Q: The target is acyl carrier protein from Serratia: MTNKTREKLEKDLCELAAMLAWVDPEDVTPNTSLSVIGLDSLGSIELVARVEAHFGFMFPEKNIPMLDTVIEIVNYAERVVKEISEVDGT
The starting antibody Fv, numbered sequentially along each chain (H: heavy, L: light, target residues unprefixed), is: VH: QVQLVQSGAEVKKPGASVKVSCKASGYAFKYFPVNWMRQAPGQGLEWMGWIHAGRGETTYADKFQGRVTFTLDTSISTAYMELSRLRSDDTAVYYCARRGLYPQGFLYWGQGTLVTVSS VL: DVVMTQSPLSLPVTLGQPASISCRSSQSLVSSDGYTLLHWYLQKPGQSPQLLIYLASNRASGVPDRFSGSGSGTDFTLKISRVEAEDVGVYYCMQTLQRPYTFGQGTKLEIK

A model of the two together, with the target as the first chain:
């Protein structure tokens, strides 16, 4: 994933998180704690779904609660993409 | 390498049910849904829905809601499609498929399973 | 549902000549990420469909460069620069923007 593509994804995720948590978009950055701004479980499901749509895989487990920022979520997703790419031979 | 291997052809009478299996190998089964399509003889392709191999979540196309059930046996990396109350117009080849990364459409397909519904 | 309309439905072609297949969607296929969620498949006689082109214009691995895809929004084209005998089969476009995912009716390519 290029730096430009990643920056766009992070921006989109921050805007979505702000909407779901009913906070000002200016108050959400990729390092902002999602739990502190009050993102609930339904909002977390929607945020994860957006990540899944971008990368084309789906998270198999409920381990997402250990990830509290947009940066952490994207980093985790990129590690999964690397793992899948190795298995798929790409 | 990625493979999807389906169960063999079936002949059924109207009103019966059929269960088609799709065994996956060569990839991390839990990260992708298994998609199901069908193709009536001499006709085009139709998406039936999907099941997520890790979470077991299902989505059914409205046309099949109430008649189709997707299930899993994760211990053998296998997905199942069961279609009930069969009609003659359910005669088709049924396919399972997996998408590619970065929503690349259906990259890997099973070999197909012919289901014939006749009286 | 997104309706996918292909033309022509039957395409007889002389070996070595170009071929062009059109696909039109009832609505734009561009996602919020900027992906154009339109894919092309070839189903050779007696075989499962195989992915040719993904995201409108990207060739799948192992697909010869004589195949190309173009278009955006609602109008899409698959081109074969020089048809070979192995290209015989039915070509389908498919959208993955919205569920249910939907296919065009298919275009049967034959050597005349």

A: All structures and binding outcomes here are computed predictions, not assay measurements.

Q: In which direction do H: lysine 30 to aspartate and H: glutamate 57 to isoleucine together push binding?

A: Upward, by prediction, so this variant becomes the current lead. In CDR-H1, H:Asp30 rests against Pro60 as the lysine does, while in CDR-H2, H:Ile57 grazes Met58 where the glutamate has no steady contact. H:Gly54 gains a backbone hydrogen bond with Glu61, H:Tyr31 reaches Phe59, and H:Arg55 replaces H:Trp50 against Met58. The loops seem to settle differently, but neither mutation can take sole credit.

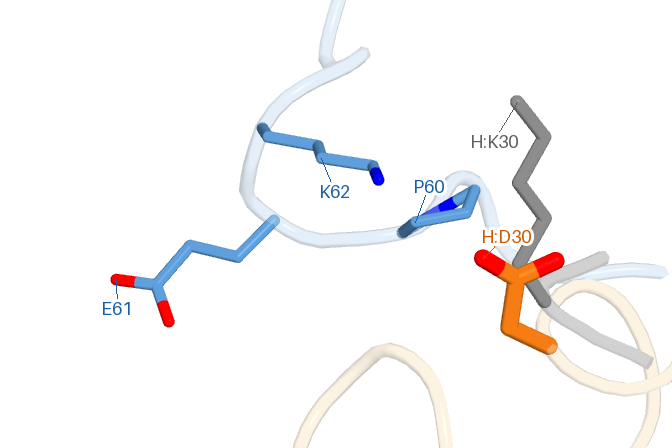
H: lysine 30 (old, gray) to aspartate (new, orange), with target Pro60, Glu61 and Lys62 (blue). The close-ups each come from a single predicted structure, whose polar contacts are dashed; the text goes by what most predictions agree on, which may be fewer bonds.

Q: What's the binding verdict on H: phenylalanine 32 to tyrosine?

A: Unfavorable: much weaker predicted binding. H:Phe32 lies against the hydrophobic Phe57 and Ile84, whereas the tyrosine variant has no reliable pose. The added hydroxyl probably lacks room or a polar partner there.

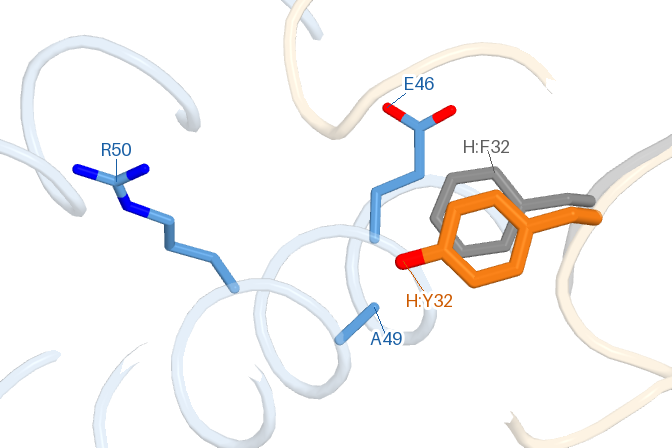
H: phenylalanine 32 to tyrosine, the old binder overlaid on the new pose, with target Glu46, Ala49 and Arg50.

Q: Does the H: tyrosine 31 to aspartate variant bind more tightly than the current lead?

A: No, it is predicted to bind far less tightly. H:Tyr31 nestles among Phe57, Phe59, Pro60, Val80 and Ile84, and shares a backbone hydrogen bond with Met58. With aspartate, the binder cannot be placed with confidence. A short, charged side chain presumably cannot replace a ring on this oily patch.

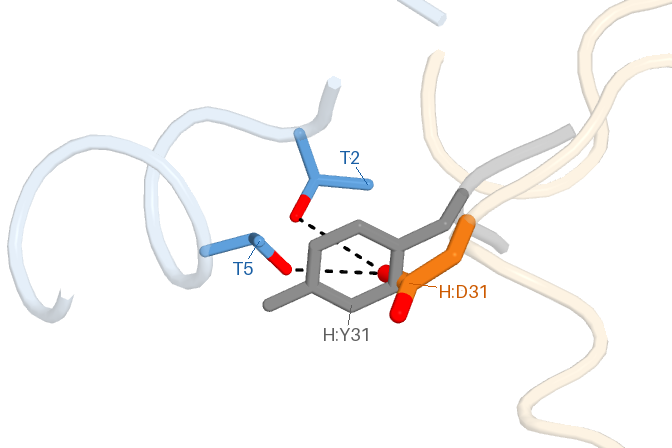
H: tyrosine 31 to aspartate, the old binder overlaid on the new pose, with target Thr2 and Thr5.

Q: In which direction does H: glycine 100 to lysine push binding?

A: Sharply downward, in the prediction. H:Gly100, in CDR-H3, only brushes Gly56, and with lysine the pose is uncertain. The loop may need glycine's small size or flexibility.

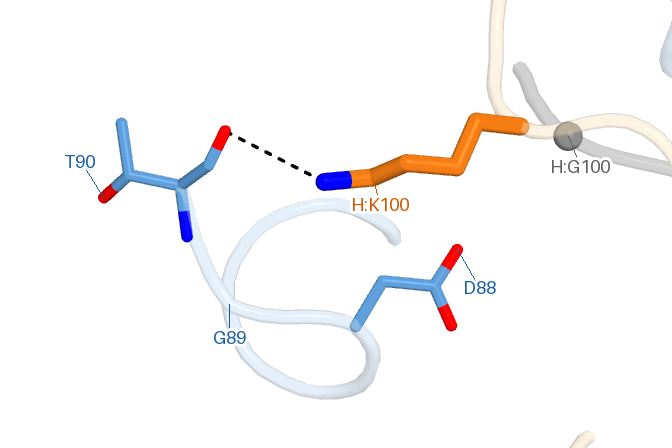
H: glycine 100 to lysine, with target Asp88, Gly89 and Thr90.

Q: What's the verdict on H: aspartate 30 to lysine with H: proline 103 to phenylalanine?

A: Unfavorable: computed binding is much weaker. H:Lys30 still meets Pro60, and H:Phe103 presses on Ala53 and Gly56, which the proline merely skims. However, the hydrogen bonds from H:Gly54 to Glu61 and from H:Tyr31 to Asn63 disappear, as does the contact of H:Arg55 with Glu61. Either mutation could be responsible.

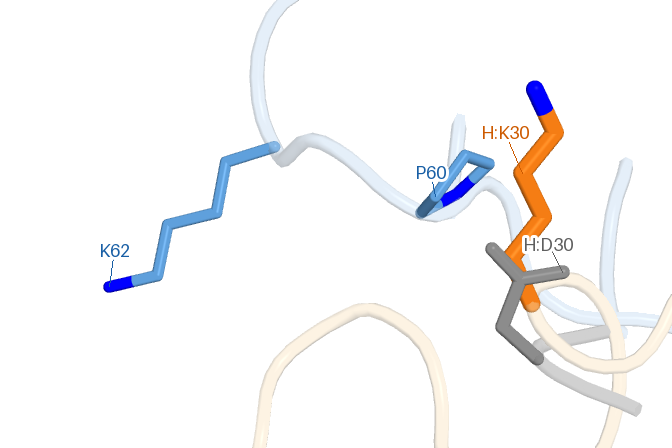
H: aspartate 30 to lysine, with target Pro60 and Lys62.

Q: Does the L: aspartate 33 to serine variant bind more tightly than the current lead?

A: Yes, it is predicted to, and it becomes the current lead. L:Asp33, in CDR-L1, forms a salt bridge with Arg50 but also sits near the negative Asp12. Neutral serine just grazes Arg50. Relieving the repulsion apparently outweighs losing the salt bridge.

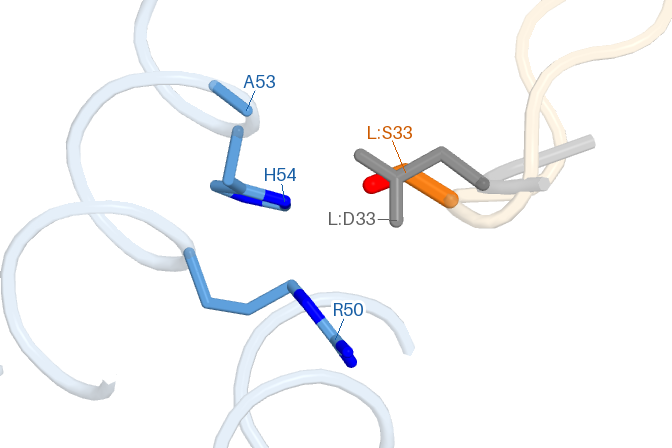
L: aspartate 33 to serine, with target Arg50, Ala53 and His54.

Q: Which way does L: tyrosine 35 to arginine push binding?

A: Nowhere much; predicted binding stays put, and so does the current lead. Both residues lie against His54 and hydrogen-bond to its backbone. Arginine adds a bond to the Ala53 backbone and H:Arg99 meets Gly56, but H:Tyr31 loses Ile84, so gains and losses may cancel.

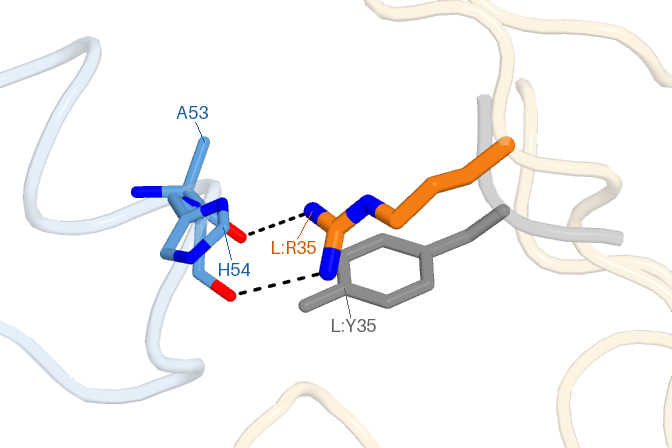
L: tyrosine 35 to arginine, with target Ala53 and His54.

Q: What's the verdict on H: aspartate 30 to lysine with L: serine 33 to aspartate?

A: Unfavorable: much weaker modelled binding. L:Asp33 regains both the Arg50 salt bridge and its closeness to Asp12. H:Lys30 leaves Pro60 and only brushes Met58, while H:Tyr31 loses Phe59 and H:Gly54 loses its bond with Glu61. H:Ile57 is still present, so by itself it cannot sustain the gains so far.

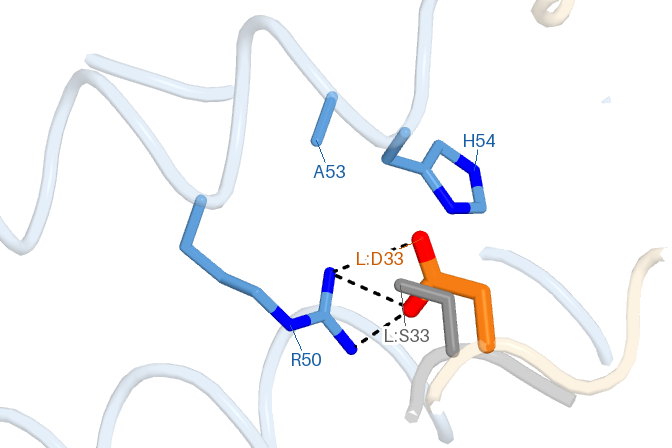
L: serine 33 to aspartate, with target Arg50, Ala53 and His54.

Q: Does the H: tyrosine 108 to alanine variant bind more tightly than the current lead?

A: No, far less tightly, by prediction. H:Tyr108 makes only glancing contact with Asp88, and alanine makes no steady contact. H:Gln1 also loses a backbone hydrogen bond with Thr90, and H:Arg55 loses Ile64. These changes hardly explain so large a drop; perhaps the ring supports the shape of CDR-H3.

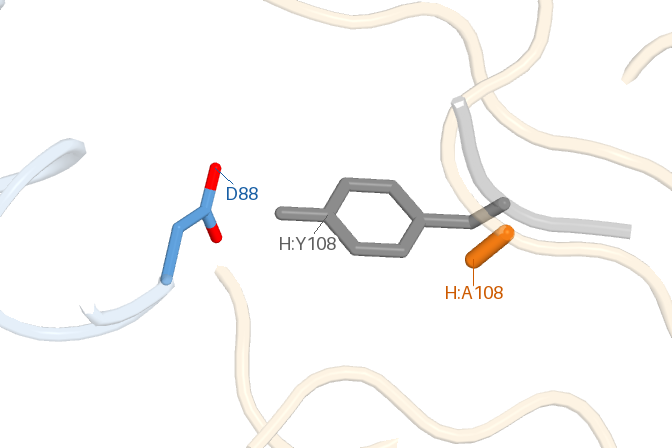
H: tyrosine 108 to alanine, with target Asp88.

Q: In which direction does L: tyrosine 35 to threonine push binding?

A: Nowhere; computed binding is about the same, and the tyrosine stays. Threonine gives up both the packing and the hydrogen bond with His54. Together with the arginine variant, this suggests that those contacts contribute little.

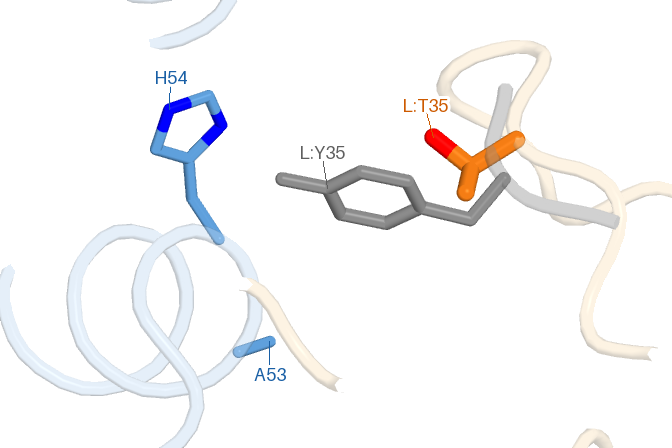
L: tyrosine 35 to threonine, with target Ala53 and His54.

Q: What's the verdict on H: aspartate 30 to lysine with H: proline 103 to isoleucine?

A: Unfavorable: much weaker binding is expected. H:Lys30 keeps Pro60, but H:Ile103 loses the proline's contact with Gly56. H:Pro33 and H:Trp50 now reach Met58, and H:Tyr31 trades its Phe59 contact for a hydrogen bond to Glu83. The backbone bonds with Thr90 and Glu61 vanish. Every variant restoring H:Lys30 loses that Glu61 bond, which casts suspicion on the lysine, though none tests it alone.

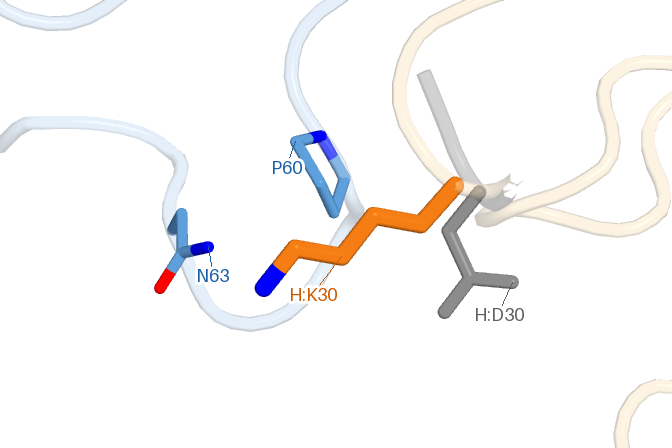
H: aspartate 30 to lysine, with target Pro60 and Asn63.

Q: Does the H: alanine 28 to leucine variant bind more tightly than the current lead?

A: Yes, more tightly in the prediction, making it the current lead. H:Ala28, in CDR-H1, has no steady contact, whereas leucine reaches Glu83, Ile84 and Val87 along a target helix. H:Leu101 exchanges Ser85 for Phe57, and H:Gln1 loses its bond with Thr90. The wider hydrophobic contact probably explains the gain.

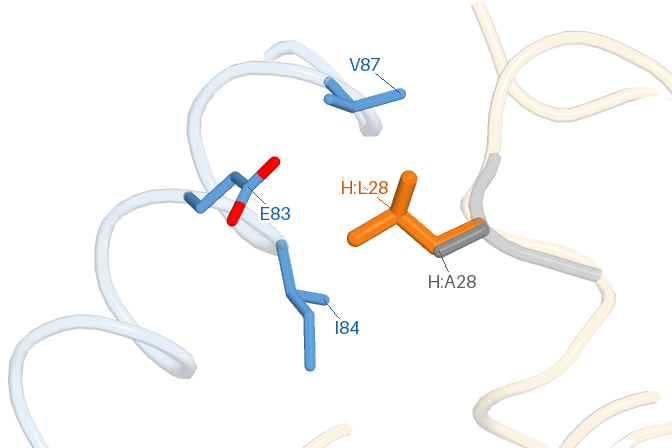
H: alanine 28 to leucine, with target Glu83, Ile84 and Val87.

Q: Which way does H: tyrosine 31 to phenylalanine push binding?

A: Neither way appreciably, by prediction, so the current lead stands. Phenylalanine keeps the same hydrophobic neighbors and the backbone bond with Met58. Set beside the aspartate variant, this suggests that the ring matters and the hydroxyl is dispensable.

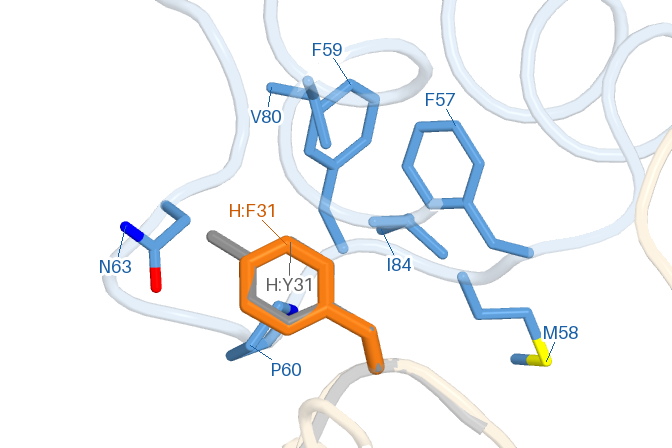
H: tyrosine 31 to phenylalanine, with target Phe57, Met58, Phe59, Pro60, Val80 and Ile84.

Q: What's the binding verdict on H: leucine 101 to tyrosine?

A: Unfavorable: far weaker predicted binding. H:Leu101, in CDR-H3, fits against Phe57 and Ile84, and tyrosine yields no trustworthy pose. The larger, rigid ring may overcrowd a patch shared with H:Tyr31 and H:Phe32.

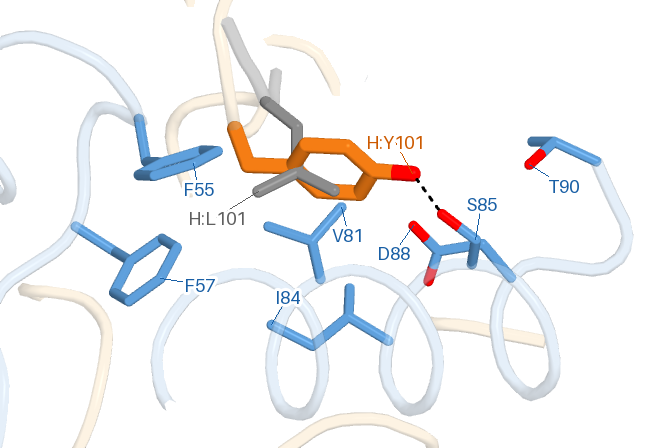
H: leucine 101 to tyrosine, with target Phe55, Phe57, Val81, Ile84 and Ser85.

Q: Does the H: proline 103 to glutamate variant bind more tightly than the current lead?

A: No, about as tightly, as modelled, so the proline stays. Both residues skim Ala53, His54 and Gly56. H:Tyr31 gains a hydrogen bond to Asn63 but loses Ile84, and L:Tyr35 loses its bond to His54. Proline seems inessential here, although that does not show that phenylalanine or isoleucine is harmless.

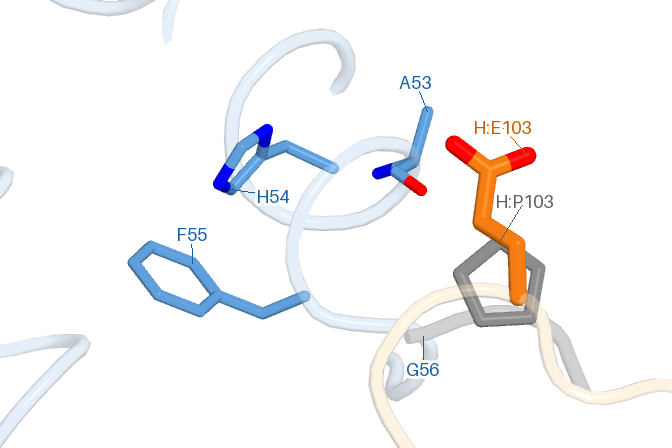
H: proline 103 to glutamate, with target Ala53, His54, Phe55 and Gly56.

Q: Which design is best overall?

A: The one combining H: alanine 28 to leucine, H: lysine 30 to aspartate, H: glutamate 57 to isoleucine and L: aspartate 33 to serine. Its interface is confidently modelled, and its predicted binding is far stronger than at the start. Its sequence is: VH: QVQLVQSGAEVKKPGASVKVSCKASGYLFDYFPVNWMRQAPGQGLEWMGWIHAGRGITTYADKFQGRVTFTLDTSISTAYMELSRLRSDDTAVYYCARRGLYPQGFLYWGQGTLVTVSS VL: DVVMTQSPLSLPVTLGQPASISCRSSQSLVSSSGYTLLHWYLQKPGQSPQLLIYLASNRASGVPDRFSGSGSGTDFTLKISRVEAEDVGVYYCMQTLQRPYTFGQGTKLEIK

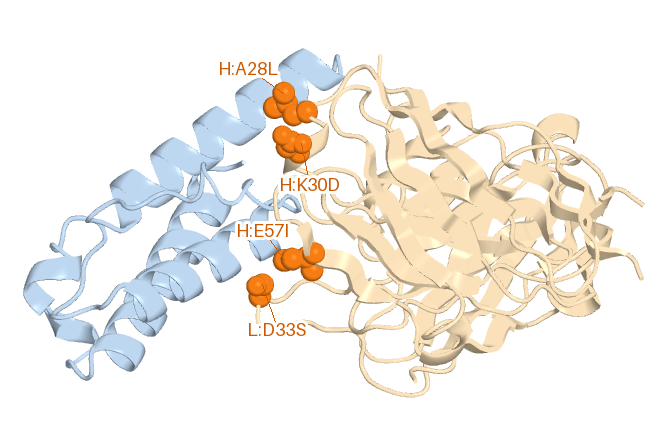
The final complex, target pale blue and binder pale orange, with side chains that differ from the start as orange spheres.

Q: What does this target want from a binder?

A: The predictions favor close-fitting hydrophobic cover around Phe57 and Ile84: an aromatic ring at H:31, phenylalanine at H:32, and leucines at H:28 and H:101. Around this core, H:Tyr31, H:His52, H:Gly54, H:Arg55 and H:Tyr102 hydrogen-bond to the target backbone between Phe55 and Glu61, while H:Arg55 and H:Arg98 form salt bridges with Glu52 and Asp88, respectively.

They also favor H:Asp30 together with H:Ile57, neutral serine at L:33, and keeping H:Gly100 and H:Tyr108 despite their slight contacts. L:35 and H:103 tolerate some variation. They argue against aspartate at H:31 or L:33, tyrosine at H:32 or H:101, and lysine at H:100 and probably at H:30.